Biochemist: The target is the flagellar protein FliJ: MKSRANRLQPAVDLAHDRQEAAMQRLAEQQQKLAKAEQQLDELQKYRAEYAETQGGVSVAAMLNRRQFVERINQVIAQQINEVARQRRYLDGVRDQWREAHAREQALGSVIDRYREQERKSEDRREQAEIDERMQHRRPRRGLS

The starting design is an antibody Fv, numbered sequentially along each chain: VH: QVQLKESGPGLVAPSQSLSITCTVSGFSLTSYDVNWVRQPPGKGLEWLGMIKYDGDTNYNSALKSRLSISKDNSKSQVFLKMNSLHTDDTARYYCAREKDDESAYWGQGTTLTVSS VL: DIQMTQSPASLSASVGETVTITCRASGNIEVFLAWYQQKQGKSPQLLVYYVFTLADGVPSRFSGSGSGTQYSLKINSLQPEDFGSYYCQHSDDDSYTFGGGTKLEIK

Here is the predicted structure of the unmutated complex.
Amino acid sequence: MKSRANRLQPAVDLAHDRQEAAMQRLAEQQQKLAKAEQQLDELQKYRAEYAETQGGVSVAAMLNRRQFVERINQVIAQQINEVARQRRYLDGVRDQWREAHAREQALGSVIDRYREQERKSEDRREQAEIDERMQHRRPRRGLS
Amino acid sequence: QVQLKESGPGLVAPSQSLSITCTVSGFSLTSYDVNWVRQPPGKGLEWLGMIKYDGDTNYNSALKSRLSISKDNSKSQVFLKMNSLHTDDTARYYCAREKDDESAYWGQGTTLTVSS
Amino acid sequence: DIQMTQSPASLSASVGETVTITCRASGNIEVFLAWYQQKQGKSPQLLVYYVFTLADGVPSRFSGSGSGTQYSLKINSLQPEDFGSYYCQHSDDDSYTFGGGTKLEIK
Repeated sequence: MKSRANRLQPAVDLAHDRQEAAMQRLAEQQQKLAKAEQQLDELQKYRAEYAETQGGVSVAAMLNRRQFVERINQVIAQQINEVARQRRYLDGVRDQWREAHAREQALGSVIDRYREQERKSEDRREQAEIDERMQHRRPRRGLS
Repeated sequence: QVQLKESGPGLVAPSQSLSITCTVSGFSLTSYDVNWVRQPPGKGLEWLGMIKYDGDTNYNSALKSRLSISKDNSKSQVFLKMNSLHTDDTARYYCAREKDDESAYWGQGTTLTVSS
Repeated sequence: DIQMTQSPASLSASVGETVTITCRASGNIEVFLAWYQQKQGKSPQLLVYYVFTLADGVPSRFSGSGSGTQYSLKINSLQPEDFGSYYCQHSDDDSYTFGGGTKLEIK
């Protein structure tokens, strides 16, 4: 079998599988970023709630409050850095997906065109066979 | 396992004809196209022509008037003939079989020297 | 007939460097471009076909790119076994056309 589309198909399948794998990695990294963002949001909410409920004014209460706020701020700073790190990973994975997608599209458009050309060629061959049978079923011999 | 092996005369005088045989194994000539490629000493690859699985041939347009490719499917042999040799035809001659529309299986090549 | 113009004709590089070889076609060749490697005294070997697809056993440090009339072969982190000659090649149902070749030498 010498169909050019059939010969191209394994490369198209490989490009599709790689694009699917890249899409899965993109989805996984999006989930990781979303989780990191949610954790940051929860920490910021916790700090805000602590500030609203603070009522004690003793020296001991003021010192405990300062130590706790400093610790919360450190954890929030660490989480801000974690969100930034996950966003950079997402950018990298998105670029990989863009490349895999472009390769799949390039190969896909060519194989689709070749499959259409082959289908049209087969339809012309079938029509010619039908026309030939109709001509042979209507033979006319002139008596002139 | 797919193998191709070229055999030819080695040395030929100018104006004479070249005949090189490619003997193949591990596949049928009725299922695959075979290409001929040459490489002059220190220079690049030049496609000469092909014979398709069904026997059709195509040639490099610059060399078409001097080339003929044929095959014997039952003997697993492909033949390259080139007429009116010049010293510029000195090269290593390869036969190659396709994989995924590209020549992926190559013979070792055989050297032709055209010298007076 | 499609003509393939390959550059550079020769290139010197050190182990560990990244190099890029380019090939320009005289008309749109879509995805029908391959790259071959030829080591001194050996037959050519297929590296890349359909622009992007690595042949079996070819290391991932090789990559192909391009579309239309402009194509490239990139070799990341050169290894000693990568030195030799490289050829691009266009094919259609009726003919093949090779680029002029690039000799990659160790510095």

What does the site look like?

Structural biologist: It is mostly helical and rich in positive charge. One stretch of FliJ contributes K2, in a loop, then R4, R7, L8 and A11; another contributes R103, A106, L107, V110, R113 and Y114. Acidic residues from both antibody chains meet the basic side chains, while VL V31, F32, Y50 and F52 lie against the helices. All the structures and outcomes we discuss are computed from models of the interface, not measured.

Biochemist: The starting design is our working design until something beats it. What does the first round give, with D to A at position 101 of VH?

Structural biologist: It ranks far worse. In CDR-H3, D101 forms salt bridges with FliJ R4 and R7 and rests against R7. Alanine has no charge to offer either arginine, which probably explains why the variant cannot be placed reliably on the target.

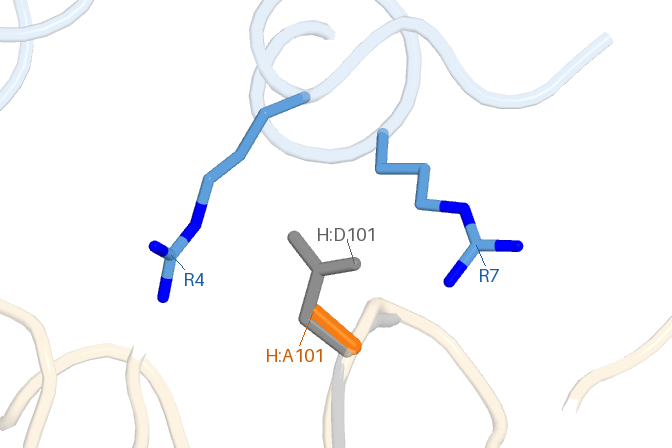
VH D to A at position 101, overlaid on the earlier pose near FliJ R4 and R7, with the old side chain gray, the new one orange and target residues blue. Each close-up shows one of several predicted models, with close polar atoms joined by dashes; the text follows the consensus of the predictions, so the two can differ.

Biochemist: What about K to E at position 52 of VH?

Structural biologist: Predicted affinity falls. This CDR-H2 lysine has no consistent contact with FliJ, and the variant's position is uncertain, so the contacts don't explain the loss. Extra negative charge evidently need not help against a basic site.

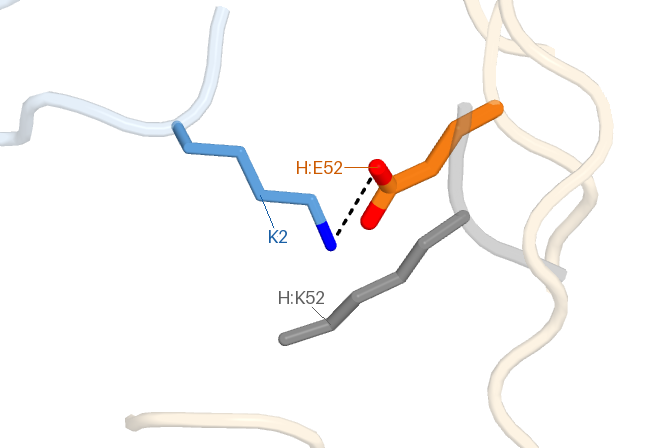
VH K to E at position 52, shown with FliJ K2.

Biochemist: And K to D at position 99 of VH?

Structural biologist: That variant is expected to be a weaker binder. K99 sits in CDR-H3 without steadily touching the target, and with aspartate no dependable complex emerges. The lysine may help organize its otherwise acidic loop, but that is conjecture.

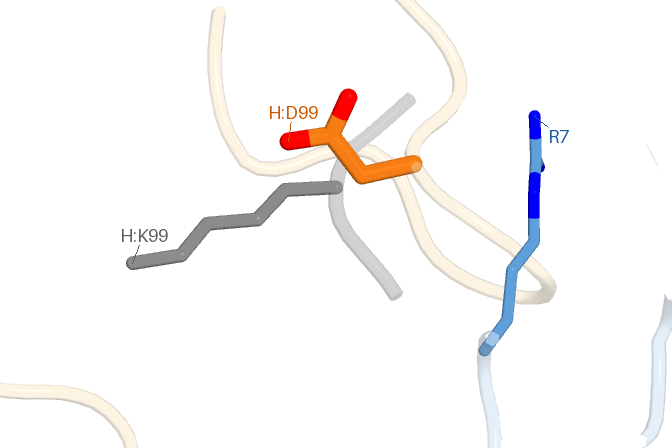
VH K to D at position 99, overlaid on the earlier pose, with FliJ R7.

Biochemist: Over in VL, how does E to N at position 30 fare?

Structural biologist: It is predicted to bind far more weakly. E30, in CDR-L1, makes a salt bridge with FliJ R113. Asparagine is polar but shorter and neutral, and the model no longer settles on a binding arrangement. The missing charge pair is the likely cause.

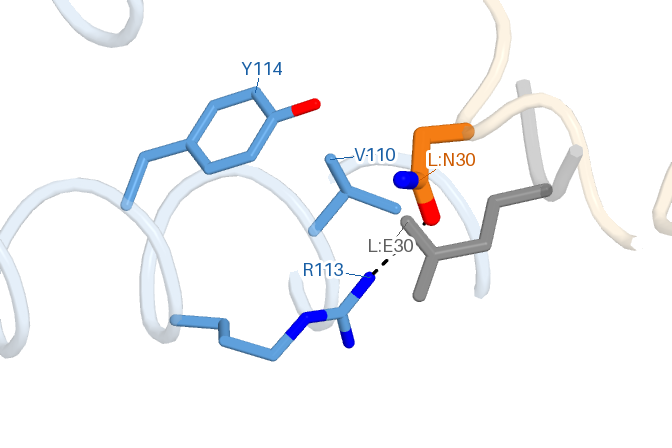
VL E to N at position 30, with FliJ V110, R113 and Y114.

Biochemist: What happens with D to E at position 101 of VH?

Structural biologist: The design ranks worse, though the drop is smaller than with alanine. Glutamate keeps the charge that pairs with FliJ R4 and R7, yet gives no trustworthy placement. Together, the two mutations suggest that both charge and reach matter here in this design.

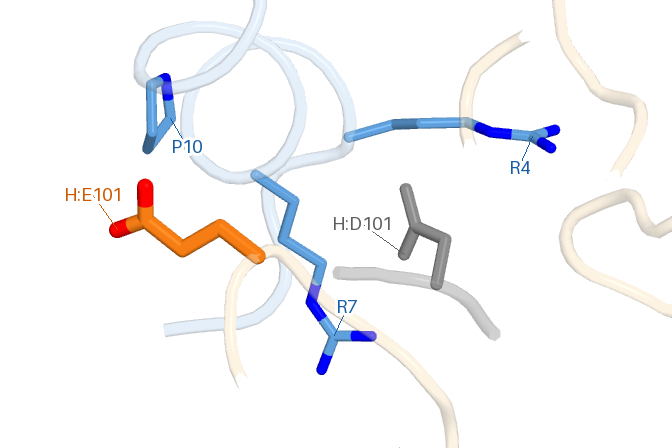
VH D to E at position 101, overlaid on the earlier pose, with FliJ R4, R7 and P10.

Biochemist: And D to E at position 33 of VH?

Structural biologist: This lowers predicted affinity. D33 in CDR-H1 has no stable partner on FliJ, and how the glutamate version binds is unclear. No lost contact accounts for the result.

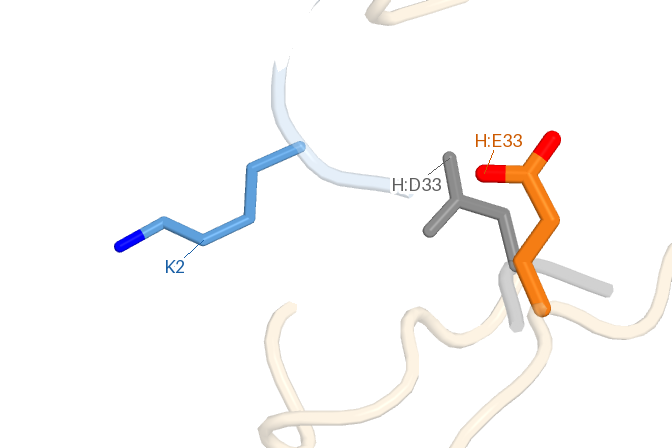
VH D to E at position 33, shown with FliJ K2.

Biochemist: The next round has D to S at position 93 of VL. How does it compare?

Structural biologist: It ranks worse than the working design. D93 in CDR-L3 forms a salt bridge with FliJ R4, whereas the serine variant has no well-defined fit. A small, neutral hydroxyl is presumably a poor substitute for a carboxylate beside arginine.

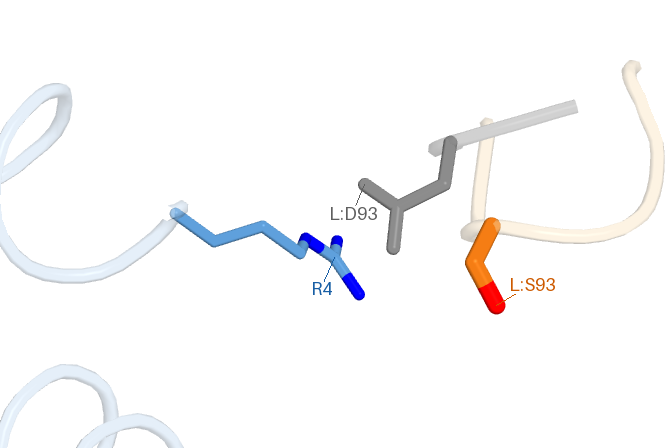
VL D to S at position 93, with FliJ R4.

Biochemist: In the same loop, what about S to D at position 91 of VL?

Structural biologist: Binding is predicted to weaken. S91 only grazes FliJ R4. Aspartate could in principle pair with that arginine, but the resulting complex is too uncertain to read. There may be too little room or water here to accommodate a charge.

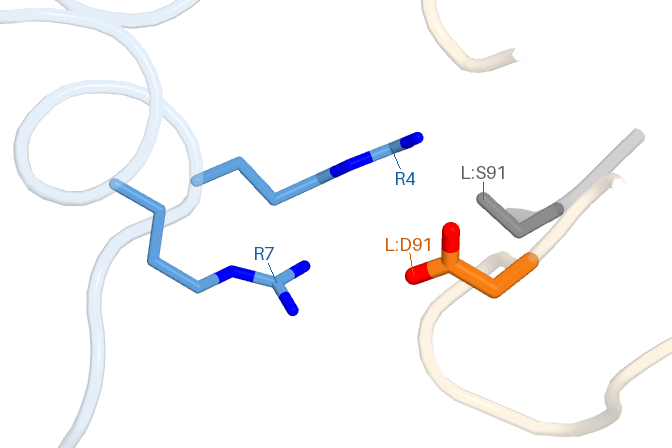
VL S to D at position 91, with FliJ R4 and R7.

Biochemist: How does F to L at position 52 of VL do?

Structural biologist: Predicted affinity falls sharply. The ring of F52, in CDR-L2, lies against FliJ R103 and A106, and with leucine the antibody finds no convincing seat. Leucine is still hydrophobic, so the broad, flat face of the ring seems to matter, as it often does beside arginine.

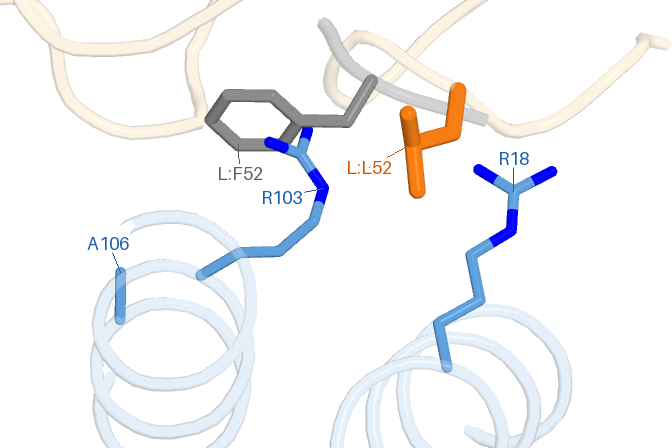
VL F to L at position 52, with FliJ R18, R103 and A106.

Biochemist: And next door, V to A at position 51 of VL?

Structural biologist: It ranks better and becomes the working design. Neither valine nor alanine holds a contact with FliJ, but the backbone of VL G64, in the framework, gains a hydrogen bond to FliJ R103. The smaller side chain may let CDR-L2 and the nearby framework settle closer to the helix.

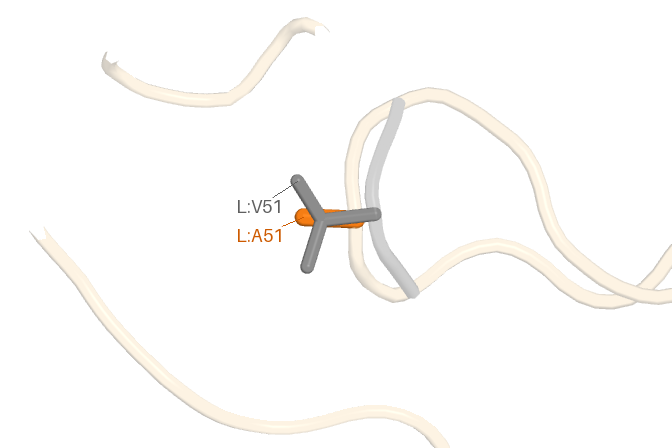
VL V to A at position 51, with no target residue near enough to draw.

Biochemist: With VL A51 carried forward, what does F to V at position 52 of VL do?

Structural biologist: The variant is expected to be a much weaker binder. F52 now covers FliJ L107 as well as R103 and A106, and the valine version cannot be positioned with any certainty. Like leucine, valine probably lacks the shape and surface to span that patch.

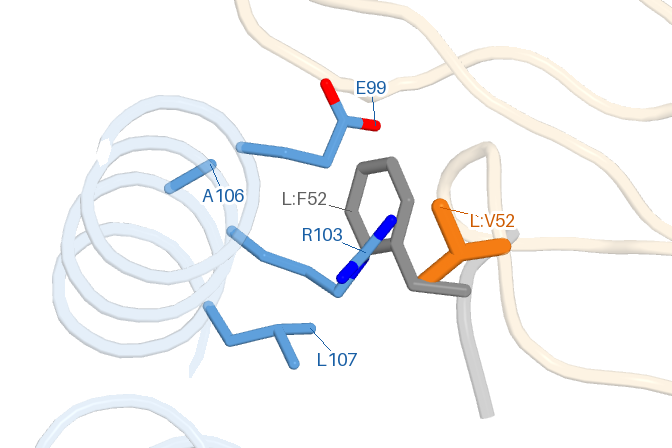
VL F to V at position 52, with FliJ E99, R103, A106 and L107.

Biochemist: What about F to Q at position 32 of VL?

Structural biologist: That ranks far worse. F32 in CDR-L1 nestles against FliJ R4, V110 and Y114, bridging both stretches of the site. Glutamine leaves the binding mode unresolved, plausibly because a flexible polar amide cannot replace a ring among those side chains.

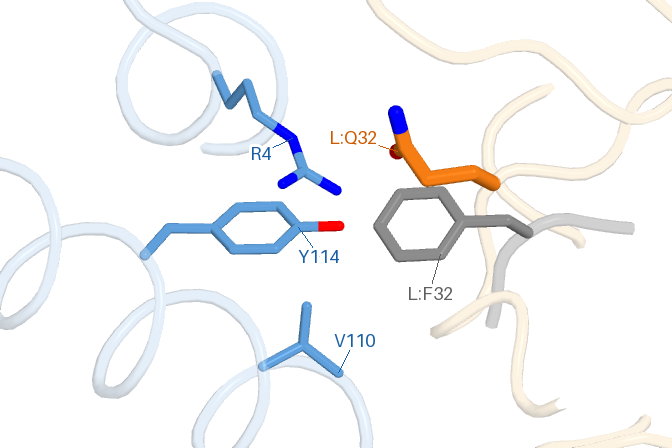
VL F to Q at position 32, with FliJ R4, V110 and Y114.

Biochemist: And Y to S at position 50 of VL?

Structural biologist: It is predicted to bind much more weakly. Y50 in CDR-L2 sits over the nonpolar L8 and A11 of FliJ. Serine keeps a hydroxyl but loses the ring, and yields no reliable complex. It is probably too small to cover that surface.

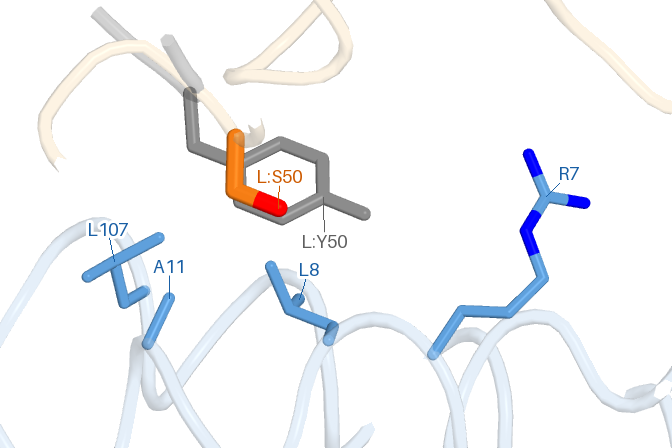
VL Y to S at position 50, with FliJ R7, L8, A11 and L107.

Biochemist: How does D to E at position 93 of VL turn out?

Structural biologist: Predicted affinity rises, and the mutation is kept. Where aspartate forms a salt bridge with FliJ R4, glutamate forms one with R7. VL Y50 also gains packing against R7, while VH E98 loses a salt bridge to it. Taken with the serine result, this suggests that the position needs an acid, and that extra reach allows a more favorable pairing.

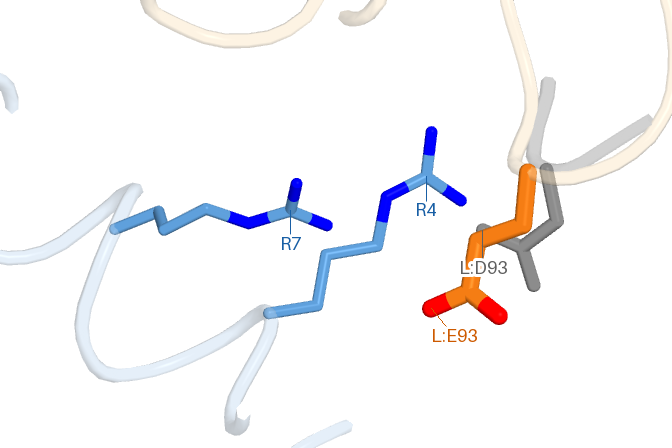
VL D to E at position 93, with FliJ R4 and R7.

Biochemist: The working design now has VL A51 and E93. What does A to L at position 104 of VH do?

Structural biologist: It is predicted to bind more tightly, so leucine joins the working design. Neither residue makes lasting contact with FliJ, but their CDR-H3 neighbors change: VH D100 gains a salt bridge with FliJ K2, and VH E102 gains one with R4 and leans against R7. The larger side chain may brace the loop so that its acids face the target.

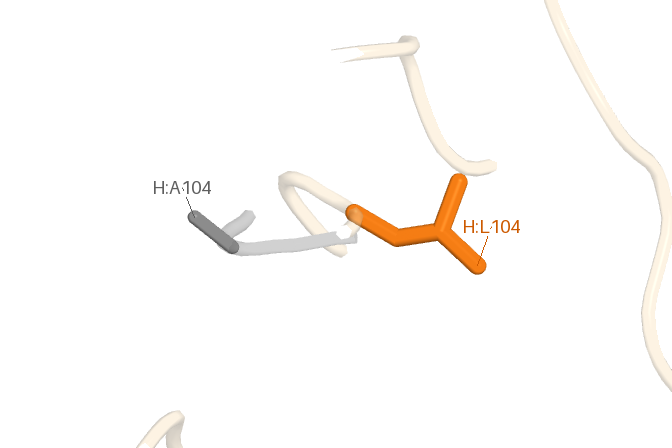
VH A to L at position 104, with no target residue close enough to show.

Biochemist: On that background, what about F to V at position 32 of VL?

Structural biologist: Predicted affinity drops steeply. F32 is by now pressed against FliJ R4, L8, V110 and Y114, whereas valine merely brushes R4 and Y114. VH E102 also loses its packing and salt bridge with R7, and VL E30 its packing against Y114. With glutamine faring badly too, the ring's size and shape appear to support the surrounding interface.

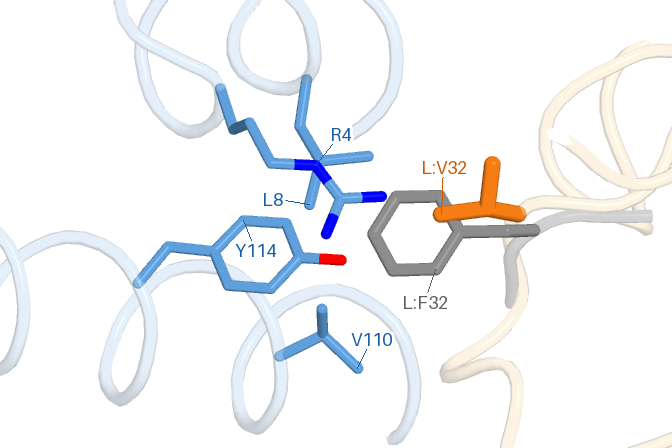
VL F to V at position 32, with FliJ R4, L8, V110 and Y114.

Biochemist: And E to L at position 30 of VL?

Structural biologist: It ranks far worse. In the working design, E30 lies along FliJ V110 and Y114, hydrogen-bonds to Y114 and keeps its salt bridge with R113. Leucine could supply only the packing, and its variant has no clear placement. As with asparagine, the absent carboxylate is the likeliest explanation.

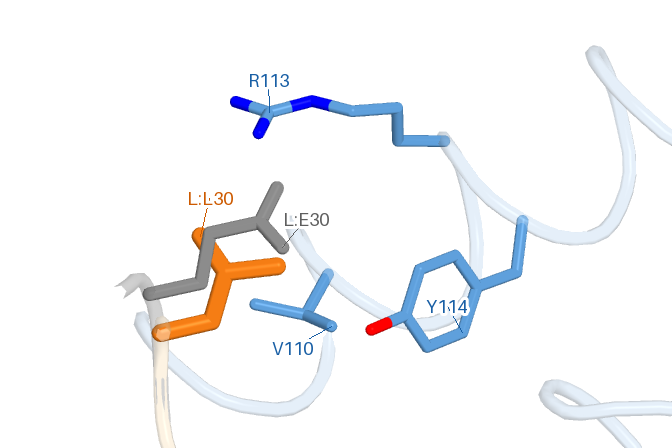
VL E to L at position 30, with FliJ V110, R113 and Y114.

Biochemist: Which design comes out best overall?

Structural biologist: The one combining V to A at position 51 and D to E at position 93 of VL with A to L at position 104 of VH. It ranks far better than the start, with moderate confidence in its predicted interface. Its sequence is: VH: QVQLKESGPGLVAPSQSLSITCTVSGFSLTSYDVNWVRQPPGKGLEWLGMIKYDGDTNYNSALKSRLSISKDNSKSQVFLKMNSLHTDDTARYYCAREKDDESLYWGQGTTLTVSS VL: DIQMTQSPASLSASVGETVTITCRASGNIEVFLAWYQQKQGKSPQLLVYYAFTLADGVPSRFSGSGSGTQYSLKINSLQPEDFGSYYCQHSDEDSYTFGGGTKLEIK

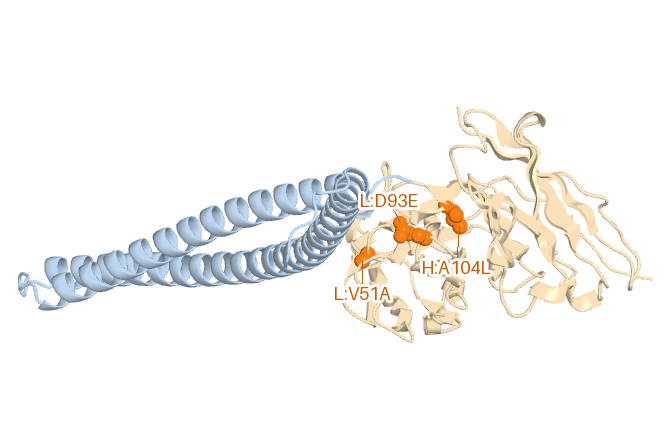
The whole final complex, with FliJ pale blue, the antibody pale orange and side chains that differ from the start as orange spheres.

Biochemist: So what does FliJ want from a binder?

Structural biologist: The predictions favor aromatic rings against the helices, flanked by acids. VL F32 bridges FliJ R4, L8, V110 and Y114; VL Y50 covers R7, L8 and A11 and hydrogen-bonds to the R7 backbone; and VL F52 meets R103, A106 and L107. VL V31 adds nonpolar packing alongside them.

For the acids, they favor glutamate at VL 30 for FliJ R113 and at VL 93 for R7, plus an acidic CDR-H3 for K2, R4 and R7. VH D101 matters in the starting design, although VH D100 and E102 make that loop's contacts in the final one. Away from direct contact, a small residue at VL 51 and a larger hydrophobic one at VH 104 seem to help indirectly.

The predictions argue against trading the rings for smaller or nonaromatic side chains, neutralizing the paired acids, or adding acids simply because the target is basic. Length has to be judged at each position, since replacing aspartate with glutamate ranks better at VL 93 but worse at VH 33 and VH 101.